The starting design was an antibody Fv modelled against 5-carboxymethyl-2-hydroxymuconate isomerase from Pseudomonadota. All structures and binding effects described here were computed, so each outcome is a prediction rather than a measurement.

Target sequence: MPHLIIEYSPGLFQPDDLAPTLAEANAALVASGAIQKEADLKSRMIALDTIRVGTEDALRGFVYAQLRVLPGRSEETRAAMTACVADVLRKRCGRPPGMQVQLSVEIVEMERASYVKEVL

Starting heavy and light chains: VH: QVQLVESGPALVKPTQTLTLTCSFSGFSFSTSIVGVSWIRQPPGKALEWLALILSSDTKYYSSSLKTRLTISKDTSKSQVVLTMTNMDPVDTATYYCARKDFNVDRGDRISELWGRGTLVTVSS VL: QPVLTQPPSASGTPGQRVTISCSGSSSNLEFNGVSWYQQVPGTAPKLLIYGNDDRSSGVPDRFSGSKSATSASLAISGLQSEDEADYYCAATVIDGAIQRVFGGGTKLTVL

A model of the two together, with the target as the first chain:
Amino acid sequence: MPHLIIEYSPGLFQPDDLAPTLAEANAALVASGAIQKEADLKSRMIALDTIRVGTEDALRGFVYAQLRVLPGRSEETRAAMTACVADVLRKRCGRPPGMQVQLSVEIVEMERASYVKEVL
Amino acid sequence: QVQLVESGPALVKPTQTLTLTCSFSGFSFSTSIVGVSWIRQPPGKALEWLALILSSDTKYYSSSLKTRLTISKDTSKSQVVLTMTNMDPVDTATYYCARKDFNVDRGDRISELWGRGTLVTVSS
Amino acid sequence: QPVLTQPPSASGTPGQRVTISCSGSSSNLEFNGVSWYQQVPGTAPKLLIYGNDDRSSGVPDRFSGSKSATSASLAISGLQSEDEADYYCAATVIDGAIQRVFGGGTKLTVL
Repeated sequence: MPHLIIEYSPGLFQPDDLAPTLAEANAALVASGAIQKEADLKSRMIALDTIRVGTEDALRGFVYAQLRVLPGRSEETRAAMTACVADVLRKRCGRPPGMQVQLSVEIVEMERASYVKEVL
Repeated sequence: QVQLVESGPALVKPTQTLTLTCSFSGFSFSTSIVGVSWIRQPPGKALEWLALILSSDTKYYSSSLKTRLTISKDTSKSQVVLTMTNMDPVDTATYYCARKDFNVDRGDRISELWGRGTLVTVSS
Repeated sequence: QPVLTQPPSASGTPGQRVTISCSGSSSNLEFNGVSWYQQVPGTAPKLLIYGNDDRSSGVPDRFSGSKSATSASLAISGLQSEDEADYYCAATVIDGAIQRVFGGGTKLTVL
């Protein structure tokens, strides 16, 4: 049931780095123990075409991850989960010369009553 | 085949530093998403988890022991090393290393492989 | 007291079904996967069950797991003499930091 959604601005990841980044993020989250069923963790990276950071014409980029989980985990557990993802992205995210890159990761709790999950 | 073997001293005096090595074959940290953990078991007592290192170099430690523990890897030697400072007789235990496989992109079930363990006695 | 509590012993006769429980707080168990290990005396532990109810490679179907918010269970059907061993539950907990904990273990005797 967890979903990991990683959005990134142009130039921060090469095509060959995408699959290893997802594999490492999933491994860190599973190792944290906050994922009951490892096969339920569904992760993707989304390349962005059009971005804007602030109001200045400066060389800027970002990587943003949203980890969507059902409610009920403690604040401490949610913080540990976002830290796991942030550590992986901090390591894997590129640093194009002259570009300031911002990293953000958050938990978003899903509504249990309207969430459908099944194996087809 | 993947194999893990623990090695280190059989006898350590109180206050000394213990260094344990987990030597393995059949996988590589540079090409696999895996983790190696250390677990100990005092004679006749329960298992106690100590630390985990992932191929990414992410590290986790037992909160009660983290000031005494250091885990590291040497990818070129296919080794993981655990250092535990200020040994005490209550640290007498069999120490195990274990591999956890976190790469499941082939749809295989998760597996763990444990070494045979090495007994460390802490006595003056 | 212990984060995960198991009965110290269990017993059964060949062919029976036995269960071994593992109790914890909802904050420790409700959202965390539970694993079960078998340890034959004098040997290293072997993973049986992960993710509450998934069998590890090579583990026969007669081993099964289940979990509620505060409890997990290992069930062994068709009990055999070679099932005599110590059984441990394990889970990850977060108390300041991510850590792995084991239950105290259950010695299963096959009568």

Residues are numbered sequentially along each chain, without an antibody numbering scheme. The heavy chain lay along the target helix bearing A23, A27, V30 and A31. The light chain surrounded the following loop, hydrogen bonding to target Q36 and forming salt bridges with target K37. Its CDR-L1 also met target P71 to R73, while CDR-L3 rested on a second helix at target E76, T77 and A80. Each candidate was made from, and compared with, the best design so far, called the incumbent.

## Candidate 1: heavy S56→T

Heavy S56, in CDR-H2, packed against target E24 and had a backbone hydrogen bond with target K91. Replacing it with threonine was expected to leave affinity about the same, and the starting design remained the incumbent. T56 preserved both interactions, suggesting room for its extra methyl group. Elsewhere, heavy I33 reached target A27 and light I94 lost contact with target A80.

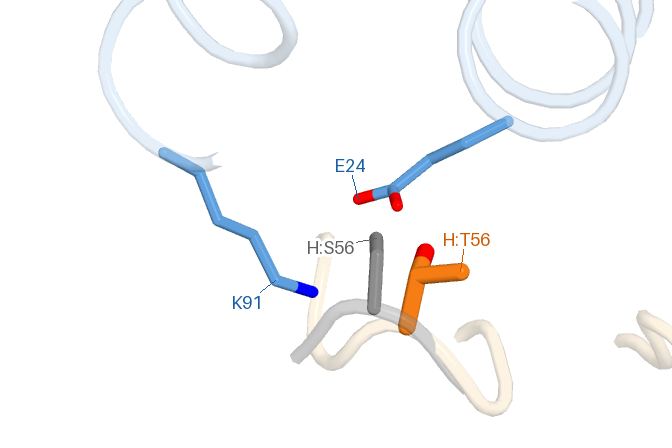
Heavy S56→T beside target E24 and K91, with the old side chain gray, the new one orange and target residues blue. Only one of the repeated predictions is pictured each time, with dashes for its possible hydrogen bonds; only those that persist from model to model count as bonds in the text.

## Candidate 2: heavy Y60→L / light D54→E

Heavy Y60, in CDR-H2, grazed target A28, A31 and C84, while light D54, in CDR-L2, formed a salt bridge with target K37. With both mutations the modelled interface deteriorated sharply, and the pair was discarded. No reliable pose emerged. Losing the aromatic ring or lengthening the acidic side chain could each have disturbed the fit, but their effects could not be separated.

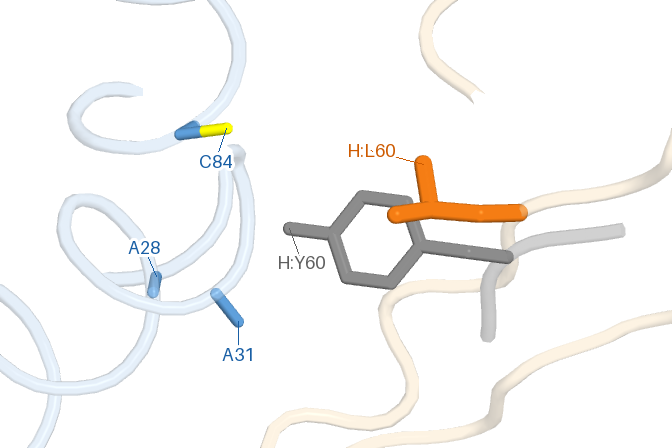
Heavy Y60→L with target A28, A31 and C84.

## Candidate 3: heavy R109→Q

Heavy R109, in CDR-H3, had no persistent contact with the target. Its mutation to glutamine was expected to enhance affinity, and this candidate became the incumbent. Q109 made no lasting contact either, so direct interactions did not explain the gain. Removing a positive charge may have influenced the loop's shape or electrostatics.

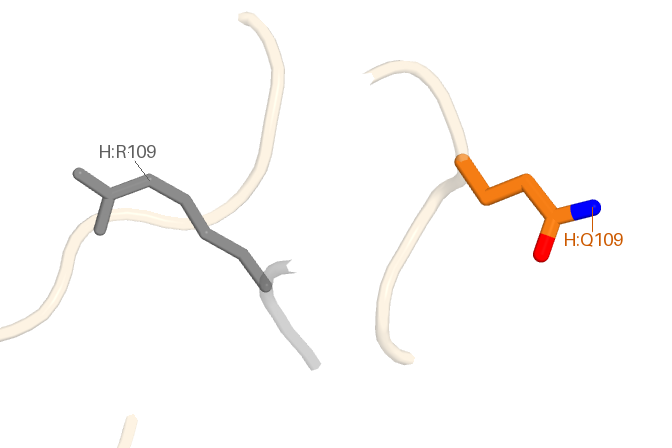
Heavy R109→Q, with the old binder laid onto the new pose and no target residue near enough to draw.

## Candidate 4: light F31→L

In CDR-L1, light F31 lay against target G72 and R73. Leucine here was expected to reduce affinity greatly and was not adopted. The complex could not be modelled with confidence. A flat aromatic ring can cover a glycine backbone and an arginine side chain, which the smaller, branched leucine probably did less well.

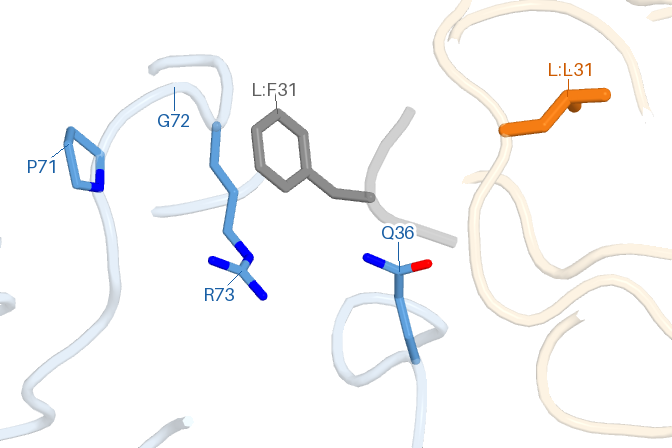
Light F31→L, laid onto the earlier design's pose, with target Q36, P71, G72 and R73.

## Candidate 5: heavy D57→G / light N52→D

Heavy D57, in CDR-H2, had no stable target contact, and light N52, in CDR-L2, hydrogen bonded to target Q36. The modelled interface deteriorated, so the incumbent stayed.

D52 still bonded to Q36, but light K67 no longer did, and light I94 lost target E76. G57 remained unengaged, while hydrogen bonds from heavy S55 and S56 to target E24 and K91 were rearranged. Either glycine's flexibility or another negative charge beside light D53 and D54 might have been responsible.

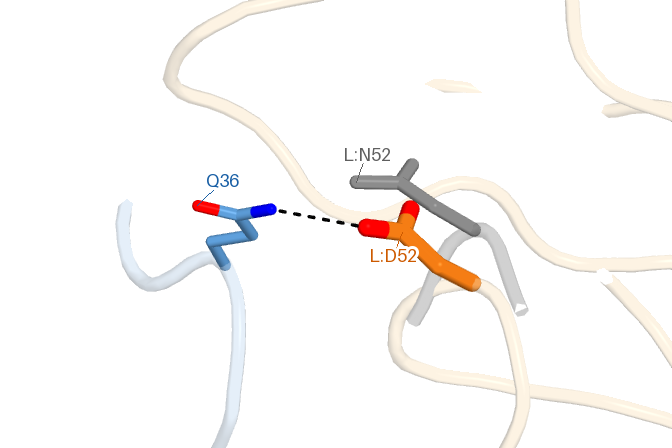
Light N52→D next to target Q36.

## Candidate 6: heavy F102→Y / heavy D105→S

Both positions were in CDR-H3, where heavy F102 packed against target A27, V30 and A31, and heavy D105 had no regular partner. Together the mutations improved the modelled interface and were carried forward. Y102 stayed on A27 and V30, showing that tyrosine could also cover these small nonpolar side chains, and S105 remained unengaged. No new contact accounted for the improvement, and neither mutation could be credited alone.

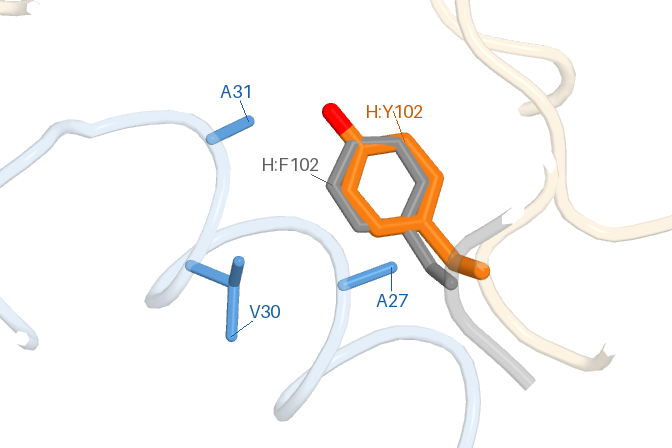
Heavy F102→Y with target A27, V30 and A31.

## Candidate 7: light G33→A / light I94→V

Light G33, in CDR-L1, only brushed target G33, I35 and Q36. Light I94, in CDR-L3, packed against target E76, T77 and A80. The pair was expected to enhance affinity and gave a new incumbent.

Light A33 packed on target Q36 and formed a backbone-to-backbone hydrogen bond with target G33, while the smaller V94 kept isoleucine's partners. Heavy S56 lost its packing on target E24, and light E30 its bond to Q36. Alanine may have steadied the loop and filled a small gap, although valine could also have contributed.

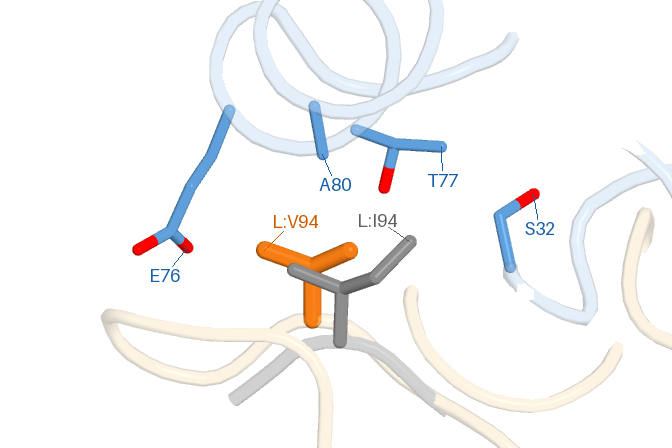
Light I94→V with target S32, E76, T77 and A80.

## Candidate 8: heavy D108→S / light T92→N

Heavy D108, in CDR-H3, made no consistent target contact, whereas light T92, in CDR-L3, sat against target S32 and G33. Predicted affinity fell, and neither mutation was kept. S108 found no partner. N92 retained the packing and added hydrogen bonds to the backbone of target A31 and S32, but light N32 lost its bond to target G33. Asparagine may have fitted poorly despite those bonds, though this pair could not establish the cause.

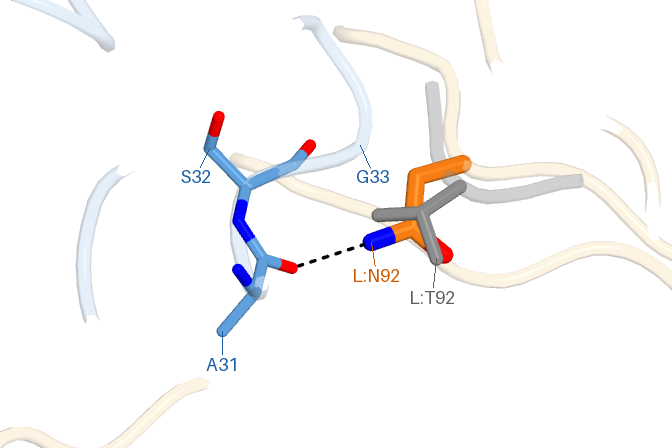
Light T92→N with target A31, S32 and G33.

## Candidate 9: heavy K100→Q / light A97→S

Neither heavy K100 in CDR-H3 nor light A97 in CDR-L3 touched the target consistently. The modelled interface was essentially unchanged, and the incumbent stood. Q100 remained out of contact and S97 just skimmed target E76, apparently too little to matter.

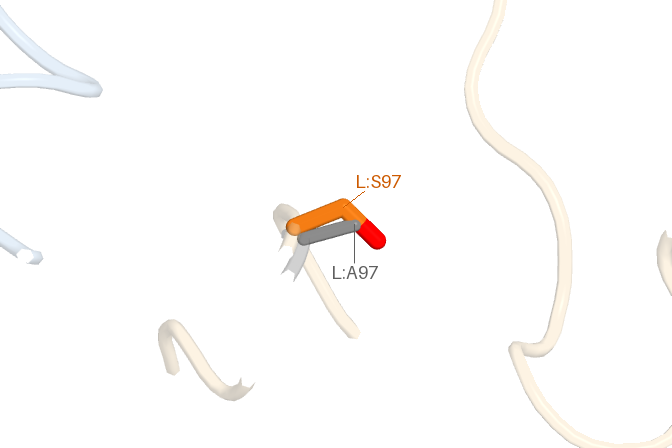
Light A97→S, with no target residue close enough to draw.

## Candidate 10: light N32→L / light T92→N

Light N32, in CDR-L1, hydrogen bonded to the backbone of target G33, and light T92 packed on target S32 and G33. This combination was expected to reduce affinity and was dropped.

L32, whose side chain cannot hydrogen bond, only grazed target G33 and Q36, and light A33 lost its backbone bond. N92 bonded to the target A31 backbone and packed on G33 but no longer on S32. Its presence in another weaker candidate cast suspicion on N92 without isolating it.

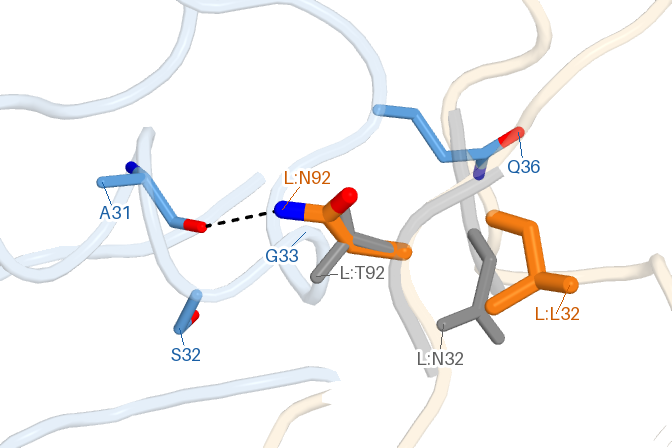
Light N32→L and T92→N with target A31, S32, G33 and Q36.

## Candidate 11: heavy D108→S / light A33→S

Heavy D108 lacked a steady partner, while light A33 packed on target Q36 and bonded backbone to backbone with target G33. The mutations made the modelled interface deteriorate and were set aside.

Light S33 still packed on Q36 but bonded to that residue's backbone instead, and light N52 lost its own bond to Q36. S108 stayed unengaged, and heavy I110 gained contact with target E38. The new hydroxyl may have disrupted the bonding around Q36, but a cost from D108→S remained possible.

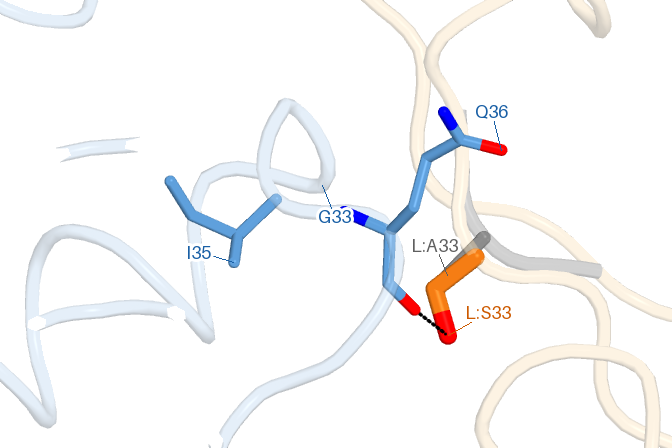
Light A33→S with target G33, I35 and Q36.

## Candidate 12: light F31→L

This mutation returned on the newer incumbent, where light F31 still covered target G72 and R73. It was again expected to reduce affinity, though less severely, and phenylalanine stayed. This time a pose was obtained, with L31 touching the same residues and light A33 losing its backbone bond to target G33. Both results suggested that the ring's size and shape mattered beyond simply making contact.

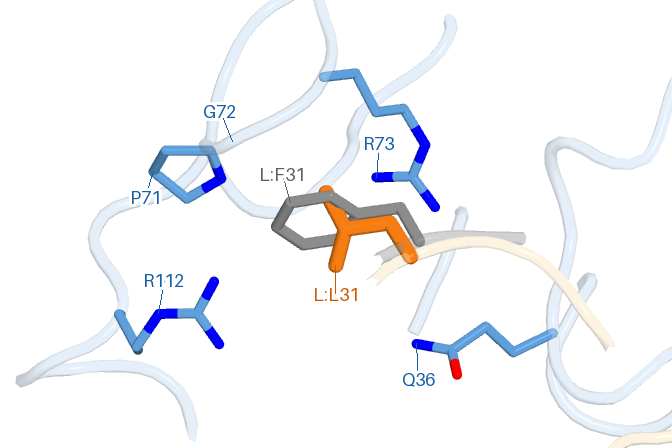
Light F31→L with target Q36, P71, G72, R73 and R112.

## Candidate 13: light T92→N

Light T92, resting on target S32 and G33, was now mutated alone. The modelled interface deteriorated, leaving the incumbent in place. N92 kept that packing and bonded to the target A31 backbone, while light N32 lost its bond to target G33. This mutation was therefore unfavorable by itself and could account for candidates 8 and 10. Compact, branched threonine probably fitted the end of the helix better than the longer amide.

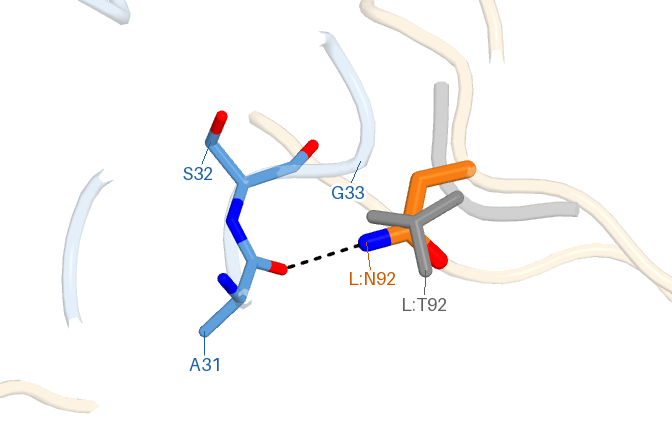
Light T92→N beside target A31, S32 and G33.

## Candidate 14: light N32→L

Light N32, which bonded to the target G33 backbone, was also mutated alone. No appreciable change in affinity was expected, and the incumbent was retained. L32 made only glancing contact with target G33 and Q36, and the backbone bond of light A33 disappeared too. These hydrogen bonds thus seemed dispensable, and their loss was unlikely to be the whole explanation for earlier declines.

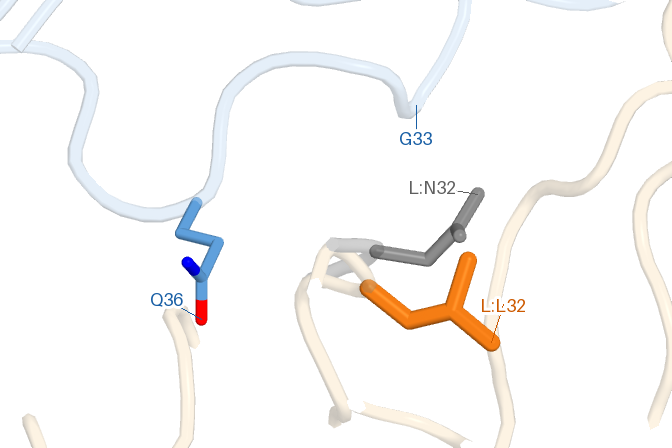
Light N32→L with target G33 and Q36.

## Candidate 15: heavy S111→F / light N32→L

Heavy S111, in CDR-H3, had no sustained target contact, and light N32 bonded to the target G33 backbone. Mutating both was expected to reduce affinity, so the pair was rejected.

F111 gained no partner, L32 again brushed target G33 and Q36, and light A33 lost its backbone bond. Light E30 regained its bond to target Q36, but light D95 came near the like-charged target E76. Since N32→L alone was neutral, the bulky F111 was the likelier cause, by itself or in combination.

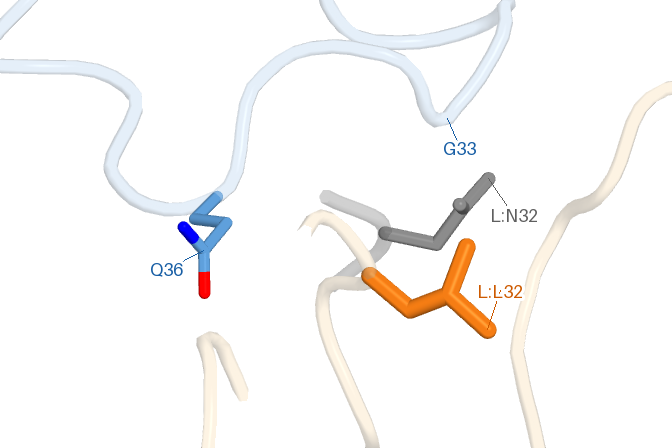
Light N32→L beside target G33 and Q36.

## Candidate 16: heavy D57→Y

In the incumbent, heavy D57 made marginal contact with target K91. Tyrosine left the modelled interface much as it was and was not carried forward. Y57 touched K91 just as lightly, suggesting that this peripheral position neither needed a negative charge nor benefited from a ring.

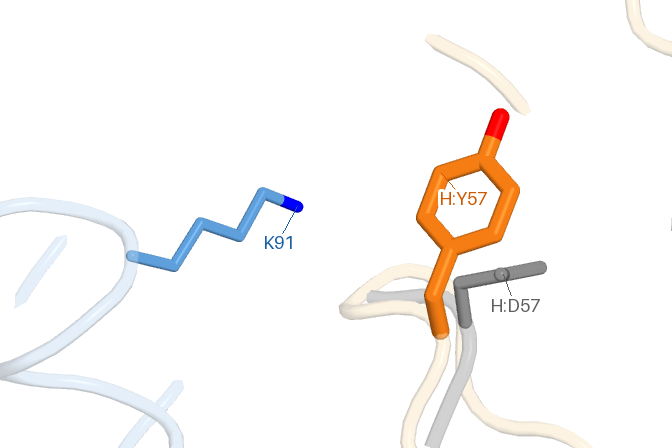
Heavy D57→Y near target K91.

## Candidate 17: light D54→Q / light I98→Y

Light D54 formed a salt bridge with target K37, and light I98, in CDR-L3, packed against target S32 and A80. The pair was expected to reduce affinity severely and was abandoned. No dependable pose was found. Glutamine removed the charge needed for a salt bridge, and tyrosine may have been too bulky between the target helices, but either or both could have caused the decline.

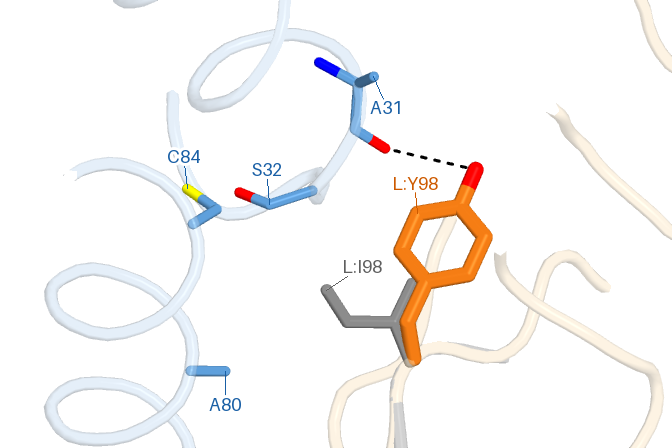
Light I98→Y with target A31, S32, A80 and C84.

## The resulting design

Candidate 7 was the best overall, carrying heavy F102→Y / D105→S / R109→Q and light G33→A / I94→V. Its modelled interface was confidently placed and greatly improved over the start.

Final sequences: VH: QVQLVESGPALVKPTQTLTLTCSFSGFSFSTSIVGVSWIRQPPGKALEWLALILSSDTKYYSSSLKTRLTISKDTSKSQVVLTMTNMDPVDTATYYCARKDYNVSRGDQISELWGRGTLVTVSS VL: QPVLTQPPSASGTPGQRVTISCSGSSSNLEFNAVSWYQQVPGTAPKLLIYGNDDRSSGVPDRFSGSKSATSASLAISGLQSEDEADYYCAATVVDGAIQRVFGGGTKLTVL

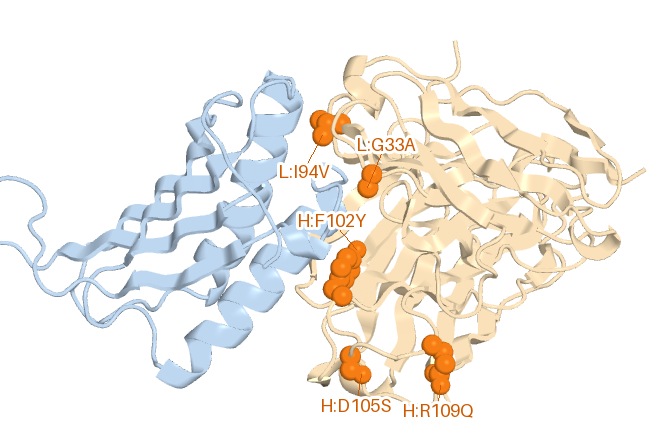
The whole final complex, with the target pale blue, the binder pale orange and side chains that differ from the start as orange spheres.

The predictions favored nonpolar or aromatic cover for the target helix from A23 to A31, supplied by heavy I33, L54 and Y102, and an aromatic ring at light 31 over target G72 and R73. Compact, branched side chains at light T92, V94 and I98 suited the surface formed by target S32, G33, E76, T77 and A80. Target Q36 was met by a small nonpolar residue, light A33, and by hydrogen bonds from light N52 and K67, while target K37 paired with acidic light D53 and D54. Away from direct contact, glutamine was preferred to arginine at heavy 109.

The clearest mutations to avoid were light F31→L and T92→N. Changing light D54, enlarging light I98, replacing heavy Y60 and adding bulk at heavy 111 also looked risky, though each was tested only in a pair. Overall, the predictions favored preserving side-chain fit and the charge pairing at target K37 over adding hydrogen bonds.